# A minibinder for a Pseudomonas DUF2845 protein

Our target is a DUF2845 domain-containing protein from an unclassified Pseudomonas, possibly just one domain of it.

Target sequence: MKLNIWMIGVALMLAASGNDQASMRCASGLIDEGDTISAVVSRCGQPANRRVSAPAVNADGVQAYKSVTVEDWVYGPANGLYQYLRFIDGKLVSIRSARK

Starting minibinder: SSNYSDEELDELIKEAARRNPEIARLLKELKKLAPKSYDKFVKGVFRDYANDPEVLIYIFKRQIRYLQQ

Modelled complex:
């Protein structure tokens, strides 16, 4: 049972085999890791897809200790290129690109 | 789920460190900087985020920065 949790995680990681990068060029400028959500929207516009995962909560409905909000955004395709951004607590932590 | 026993959390922590060298490095640094609070803090984080290495790394780096200020 515990092994299945890690195997599921590994399988999902295999599906996301794009290039990691520290910065990305958008129409209105560069964005870099550490940038805020508002800065990214200002420079790159709204994403084609946005998924928000709320902070973890305990059984009592109280926010779990040191929990975070995660946002997963998709830009593209642009000339077959997709760009995947992850924000944790409103800060850009990763940019991955993949070409279809 | 978030209802892991202490023993199950220990196993999740060991496996995460085995699979991810960055997590192993951050755990070692956390234990060095805050040995008294290490066990409770790390288990608390793993209870909710054991399956997300990027979130684990983010939270552990944030804590290290806090402890070093």
């Amino acid at each position: 049972m515990k092994l299945n949790i890690w195997m599921i995680g590994v399988a999902l990681m295999l599906a996301a085999s794009g290039n990691d990068q520290a910065s990305m060029r958008c129409a209105s400028g560069l964005i870099d890791e550490g940038d805020t959500i508002s800065a990214v929207v200002s420079r790159c516009g709204q994403p084609a897809n946005r998924r928000v995962s709320a902070p973890a909560v305990n059984a009592d409905g109280v926010q779990a200790y040191k929990s975070v909000t995660v946002e997963d955004w998709v830009y593209g395709p642009a000339n077959g290129l997709y760009q995947y951004l992850r924000f944790i607590d409103g800060k850009l932590v990763s940019i991955r690109s993949a070409r279809k | 789920s978030s209802n892991y026993s202490d023993e199950e959390l220990d196993e999740l922590i060991k496996e995460a460190a085995r699979r991810n060298p960055e997590i192993a490095r951050l755990l070692k640094e956390l234990k060095k900087l805050a040995p008294k609070s290490y066990d409770k803090f790390v288990k608390g984080v793993f209870r909710d985020y054991a399956n997300d290495p990027e979130v684990l790394i983010y939270i552990f780096k944030r804590q290290i920065r806090y402890l070093q200020q």

Every structure and outcome here is computed, and nothing about binding has been measured.

## Around target V68 and R86

We begin with two binder substitutions, Y49I and D52W. Y49, in helix 3, rests against target S67 and V68 and hydrogen-bonds to the V68 backbone. D52, in the following loop, forms a salt bridge with target R86.

The variant comes out far behind in the prediction, with no reliable placement on the target. Isoleucine has no hydroxyl and tryptophan has no charge, so either loss could be responsible.

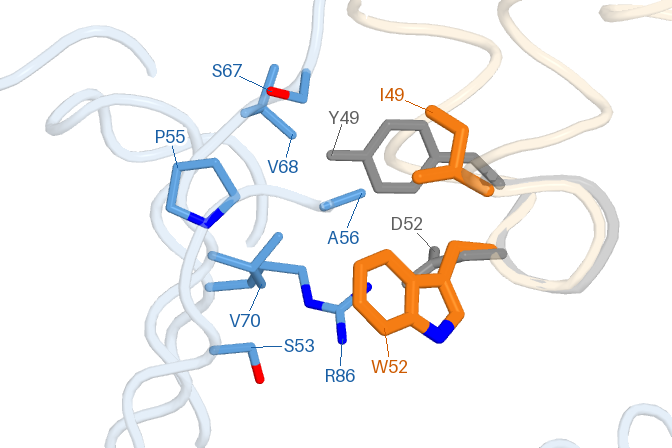
Y49I and D52W overlaid on the earlier pose near target S67, V68 and R86, with old side chains gray, new ones orange and target residues blue. Only one of the repeated predictions is pictured each time, with dashes for its possible hydrogen bonds; some don't hold up in repeat predictions, and the text doesn't count them.

Round two pairs A16L with E54P. Binder A16, in helix 1, has no lasting contact. E54, near the start of helix 4, makes salt bridges with target R86 and R96 and a hydrogen bond to S94.

The calculation strongly disfavors the pair and cannot settle on a binding mode. The likelier cause is proline, which can make none of those polar interactions.

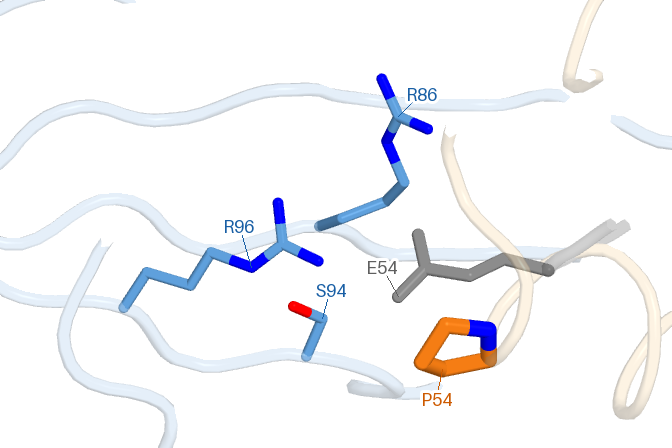
E54P beside target R86, S94 and R96.

Round three brings E15I in helix 1 and N51M in the loop after helix 3. Neither original residue touches the target consistently.

This time predicted affinity is higher. The binder shifts position, and M51 grazes target A11, while I15 still has no regular partner. Methionine may suit the greasy target helix around A11, though we cannot separate the two effects. Both substitutions enter the working design.

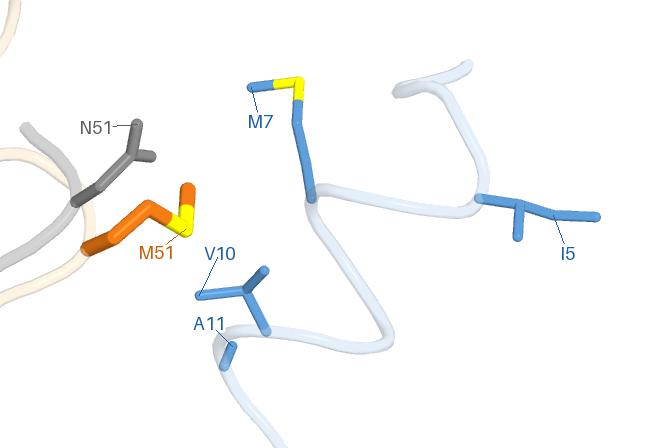
N51M near target I5, M7, V10 and A11.

## The arginine patch and its neighbours

In round four we have E7K and E54A. Binder E7, in helix 1, makes no persistent contact, while E54 still engages target R86, R96 and S94.

The modelled interface deteriorates sharply, leaving no dependable pose. Alanine is comfortable in a helix, so I suspect that what matters is the missing carboxylate.

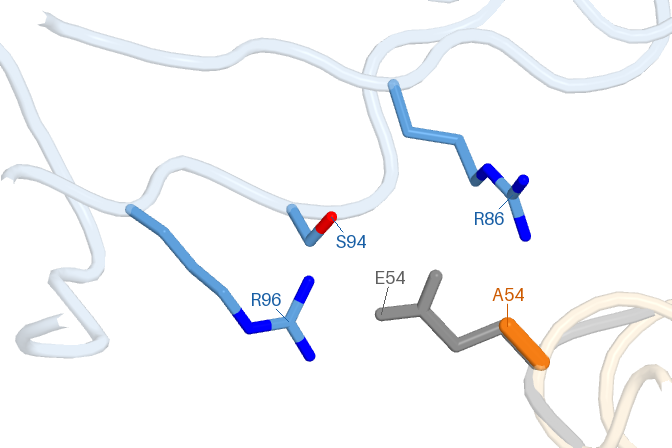
E54A overlaid on the earlier pose, with target R86, S94 and R96.

Round five, D52E with E54W, changes both of the binder's acids that pair with target R86.

The result is far inferior by the score, and its placement is uncertain. Position 52 keeps its charge on a longer arm, but that apparently cannot compensate for a bulky, neutral ring at 54. The extra length might also do harm itself.

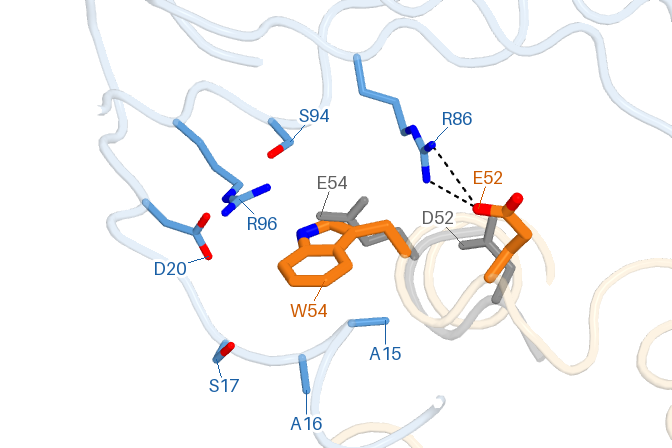
E54W and D52E near target R86, S94 and R96.

Round six tries Y49A and R62A. In the working design, Y49 hydrogen-bonds to the backbone of target A56 as well as V68, and lies against S67 and V68. R62, in helix 4, bonds to the target's K66 backbone and pairs with D89.

Predicted affinity is much lower, and no convincing complex emerges. A methyl group can replace neither long side chain, but we cannot tell which loss costs more.

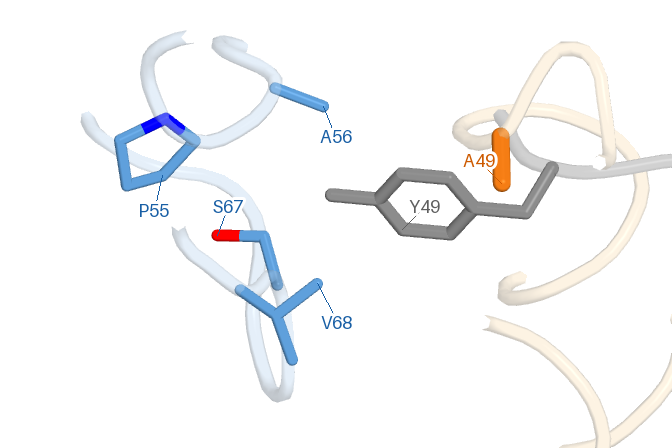
Y49A overlaid on the earlier pose, with target A56, S67 and V68.

Next come E8Q and V55H. Binder E8, in helix 1, brushes target M1 and L3, and V55, in helix 4, sits against target I88.

The pair falls far behind in the prediction, without a trustworthy pose. Histidine is larger and more polar than valine, and probably fits poorly on this hydrophobic spot.

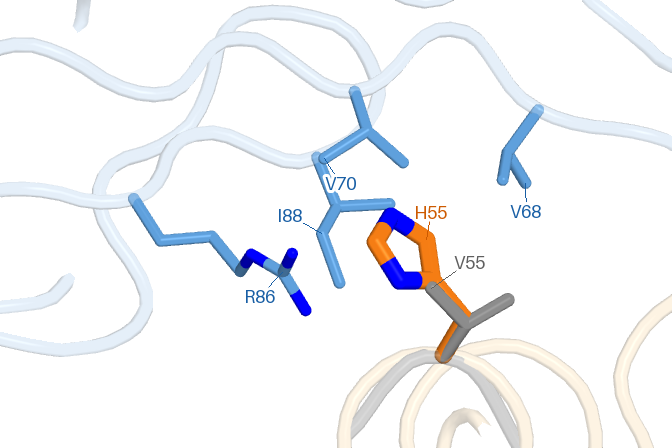
V55H overlaid on the earlier pose, among target V68, V70, R86 and I88.

Round eight combines D48E with E54A. Binder D48, in helix 3, leans on target A56, and E54 holds the target arginines and S94.

By the score this is greatly inferior, again with no clear binding mode. E54A has now given that result with two different companions, which strengthens the case that the glutamate matters.

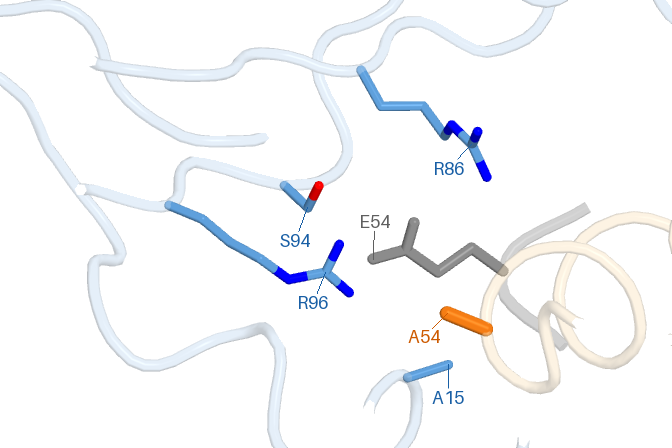
E54A facing target R86, S94 and R96.

Round nine turns the acids facing target R86 into amides, with D52N and E54N.

The calculation disfavors this heavily and finds no secure placement. Asparagine can hydrogen-bond but cannot form a salt bridge, which suggests that polarity alone is not enough here.

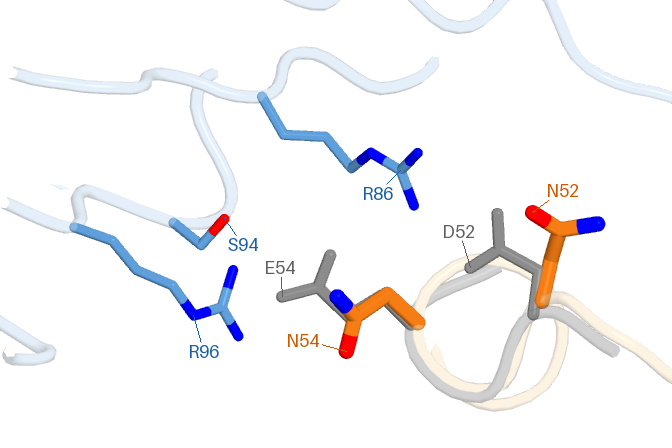
E54N and D52N overlaid on the earlier pose, by target R86, S94 and R96.

## Binder helices 1 and 4

Round ten makes Y4F, in the binder's opening loop, and I15E, which restores the starting residue. Neither Y4 nor I15 has a regular target contact.

Predicted affinity is lower. F4 stays clear of the target, while E15 now lies against target I8 and L12. A charge on those hydrophobic residues could be costly, so a new contact need not be a gain, although Y4F may contribute too.

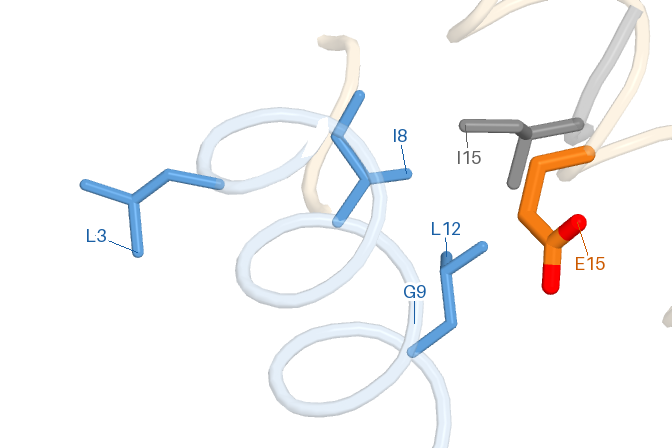
I15E beside target L3, I8 and L12.

In round eleven the substitutions are L12I and Y58N. Binder L12, in helix 1, touches target L3. Y58, in helix 4, covers target V68, I88 and D89.

The modelled interface deteriorates badly, and the pose becomes unreliable. Leucine to isoleucine is the milder change, so I suspect asparagine, which is small and polar where a broad ring used to lie.

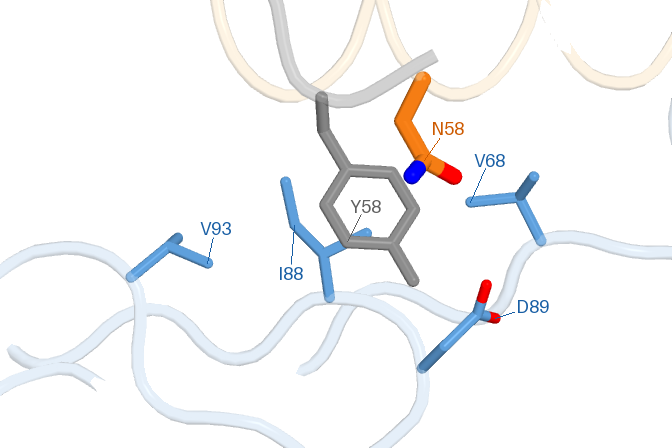
Y58N near target V68, I88, D89 and V93.

Round twelve is E7R with Q63E. Binder E7 has no consistent partner, and Q63, in helix 4, only skims target K66.

This variant comes out ahead in the prediction. E63 forms a salt bridge with K66, while R7 makes no lasting contact. The new charge pair is the natural explanation, though it is never tested alone. We carry both substitutions forward.

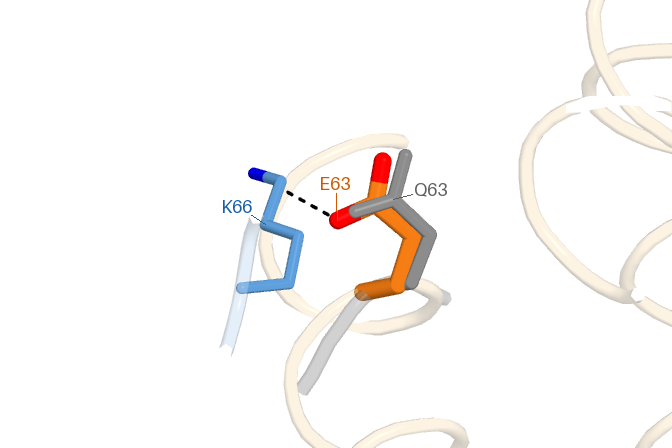
Q63E next to target K66.

Round thirteen changes neighbours in helix 4, with Y58F and I59S. At this point Y58 rests on target V68, I88 and V93, and I59 also rests on V68.

The calculation favors the pair. F58 lies against target I88, D89 and V93, and S59 only just reaches V68. Elsewhere, binder V55 gains contact with V68 and binder K40 with target Y65, while R62 loses its hydrogen bond to the K66 backbone.

Perhaps the ring without its hydroxyl, together with a smaller neighbour, lets the helix settle differently. Both substitutions join the working design.

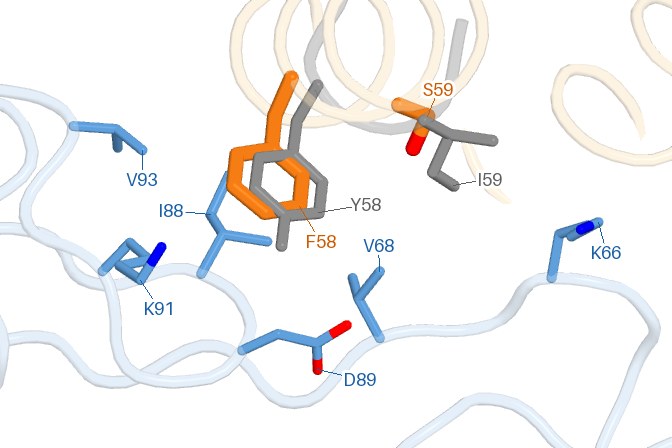
Y58F and I59S among target V68, I88, D89 and V93.

## The hydrophobic strands and the rim

Round fourteen introduces E8V and F58I. Binder E8 now lightly touches target K2, and F58 spans target I88, D89 and V93.

Predicted affinity is far lower, with no credible pose. Isoleucine is hydrophobic, but branched rather than flat. Taken with the asparagine result, this suggests that position 58 needs an aromatic ring.

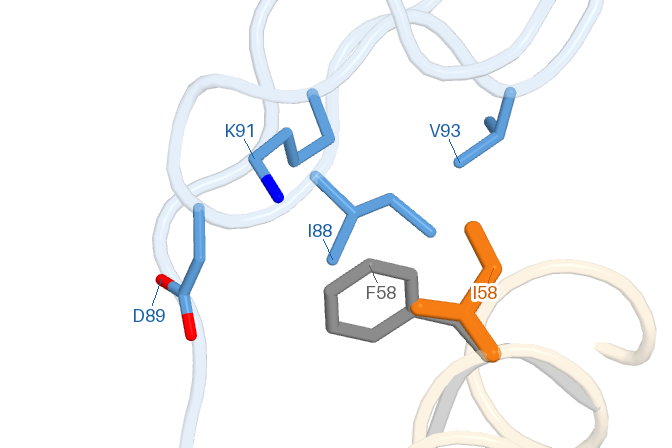
F58I overlaid on the earlier pose, with target I88, D89, K91 and V93.

Round fifteen takes Y4R and E8L. Binder Y4 has no persistent contact, and E8 has only its glancing one with target K2.

The variant is inferior by the score. Neither new residue engages the target steadily, and the contacts offer little explanation. The complex does still form in the model without E8, which points toward positions 55 and 58 as the main trouble in rounds seven and fourteen.

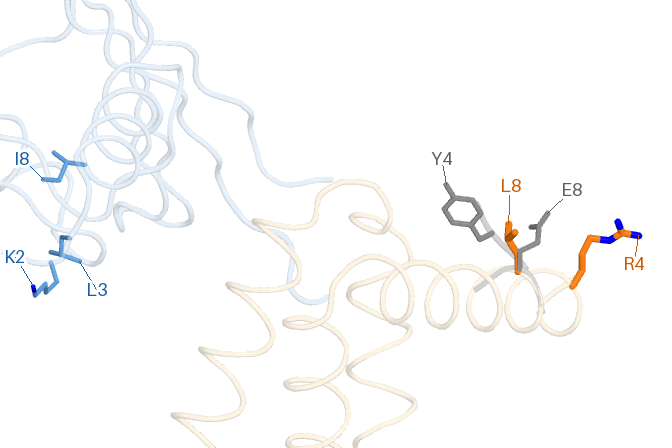
E8L and Y4R near target K2, L3 and I8.

Round sixteen places aromatic rings at two acidic binder positions, with D48Y and E54F. D48 contacts target A56, and E54 meets R86, R96 and S94.

The pair is strongly disfavored by the calculation, which yields no well-defined complex. As with every other replacement of E54, the lost negative charge is a plausible cause.

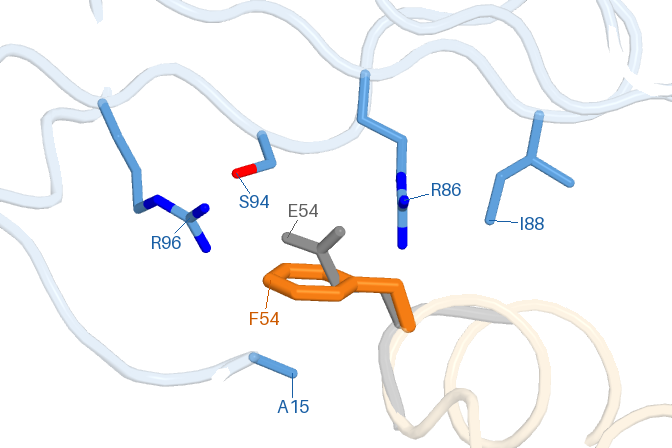
E54F facing target R86, S94 and R96.

Round seventeen pairs S2D with Y49L. Binder S2, in the opening loop, has no regular contact. Y49 still lies on target S67 and V68 and bonds to the backbone of A56 and V68.

This comes out well behind in the prediction, with no dependable placement. Like isoleucine and alanine before it, leucine lacks both the ring and the hydroxyl, and either may be essential.

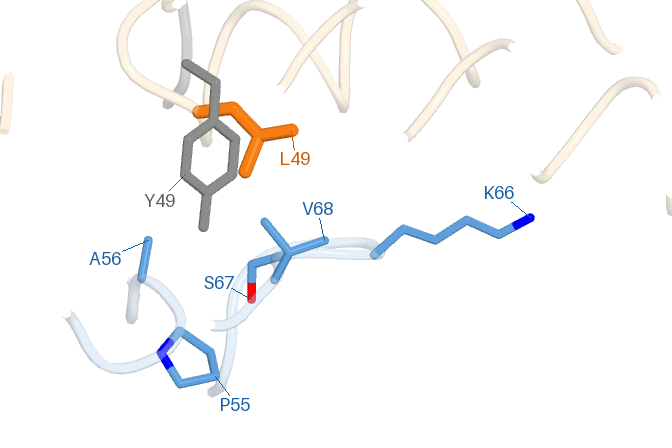
Y49L overlaid on the earlier pose, with target A56, S67 and V68.

## The whole interface

The best design is the one from round thirteen, carrying E7R, E15I, N51M, Y58F, I59S and Q63E. It is far superior to the start by the score, and its interface is predicted with confidence.

Final sequence: SSNYSDRELDELIKIAARRNPEIARLLKELKKLAPKSYDKFVKGVFRDYAMDPEVLIFSFKREIRYLQQ

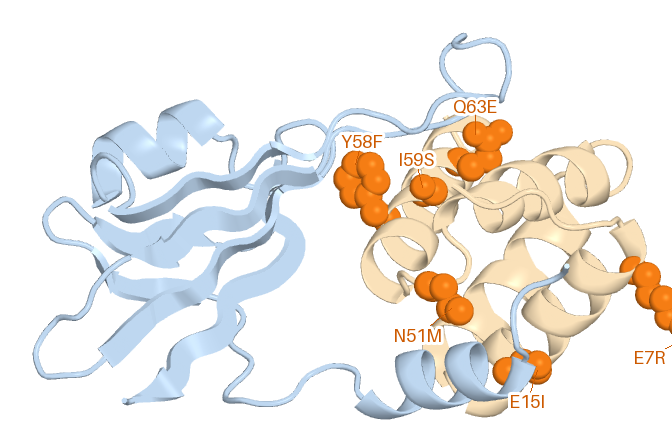
The final complex, with the target pale blue, the binder pale orange and side chains that differ from the start as orange spheres.

So what does this target want? Every round changes two residues, so our assignments are inferences. The predictions most consistently favor glutamate at binder position 54, facing target R86, R96 and S94, with D52 alongside. They favor tyrosine at 49, which combines packing with hydrogen bonds to the target backbone. On the hydrophobic surface of target V68, I88 and V93, they favor a compact valine at 55 and an aromatic ring at 58, where the best design has phenylalanine next to a small S59.

Around that core, the favored design matches charges, with binder R62 against target D89 and binder E63 against target K66. It also sets the nonpolar M51 and P53 against target I8 and L12. The predictions argue against neutralizing the acids at the arginine patch, trading the aromatic residues at 49 or 58 for nonaromatic ones, and putting polar side chains at 55 or 58.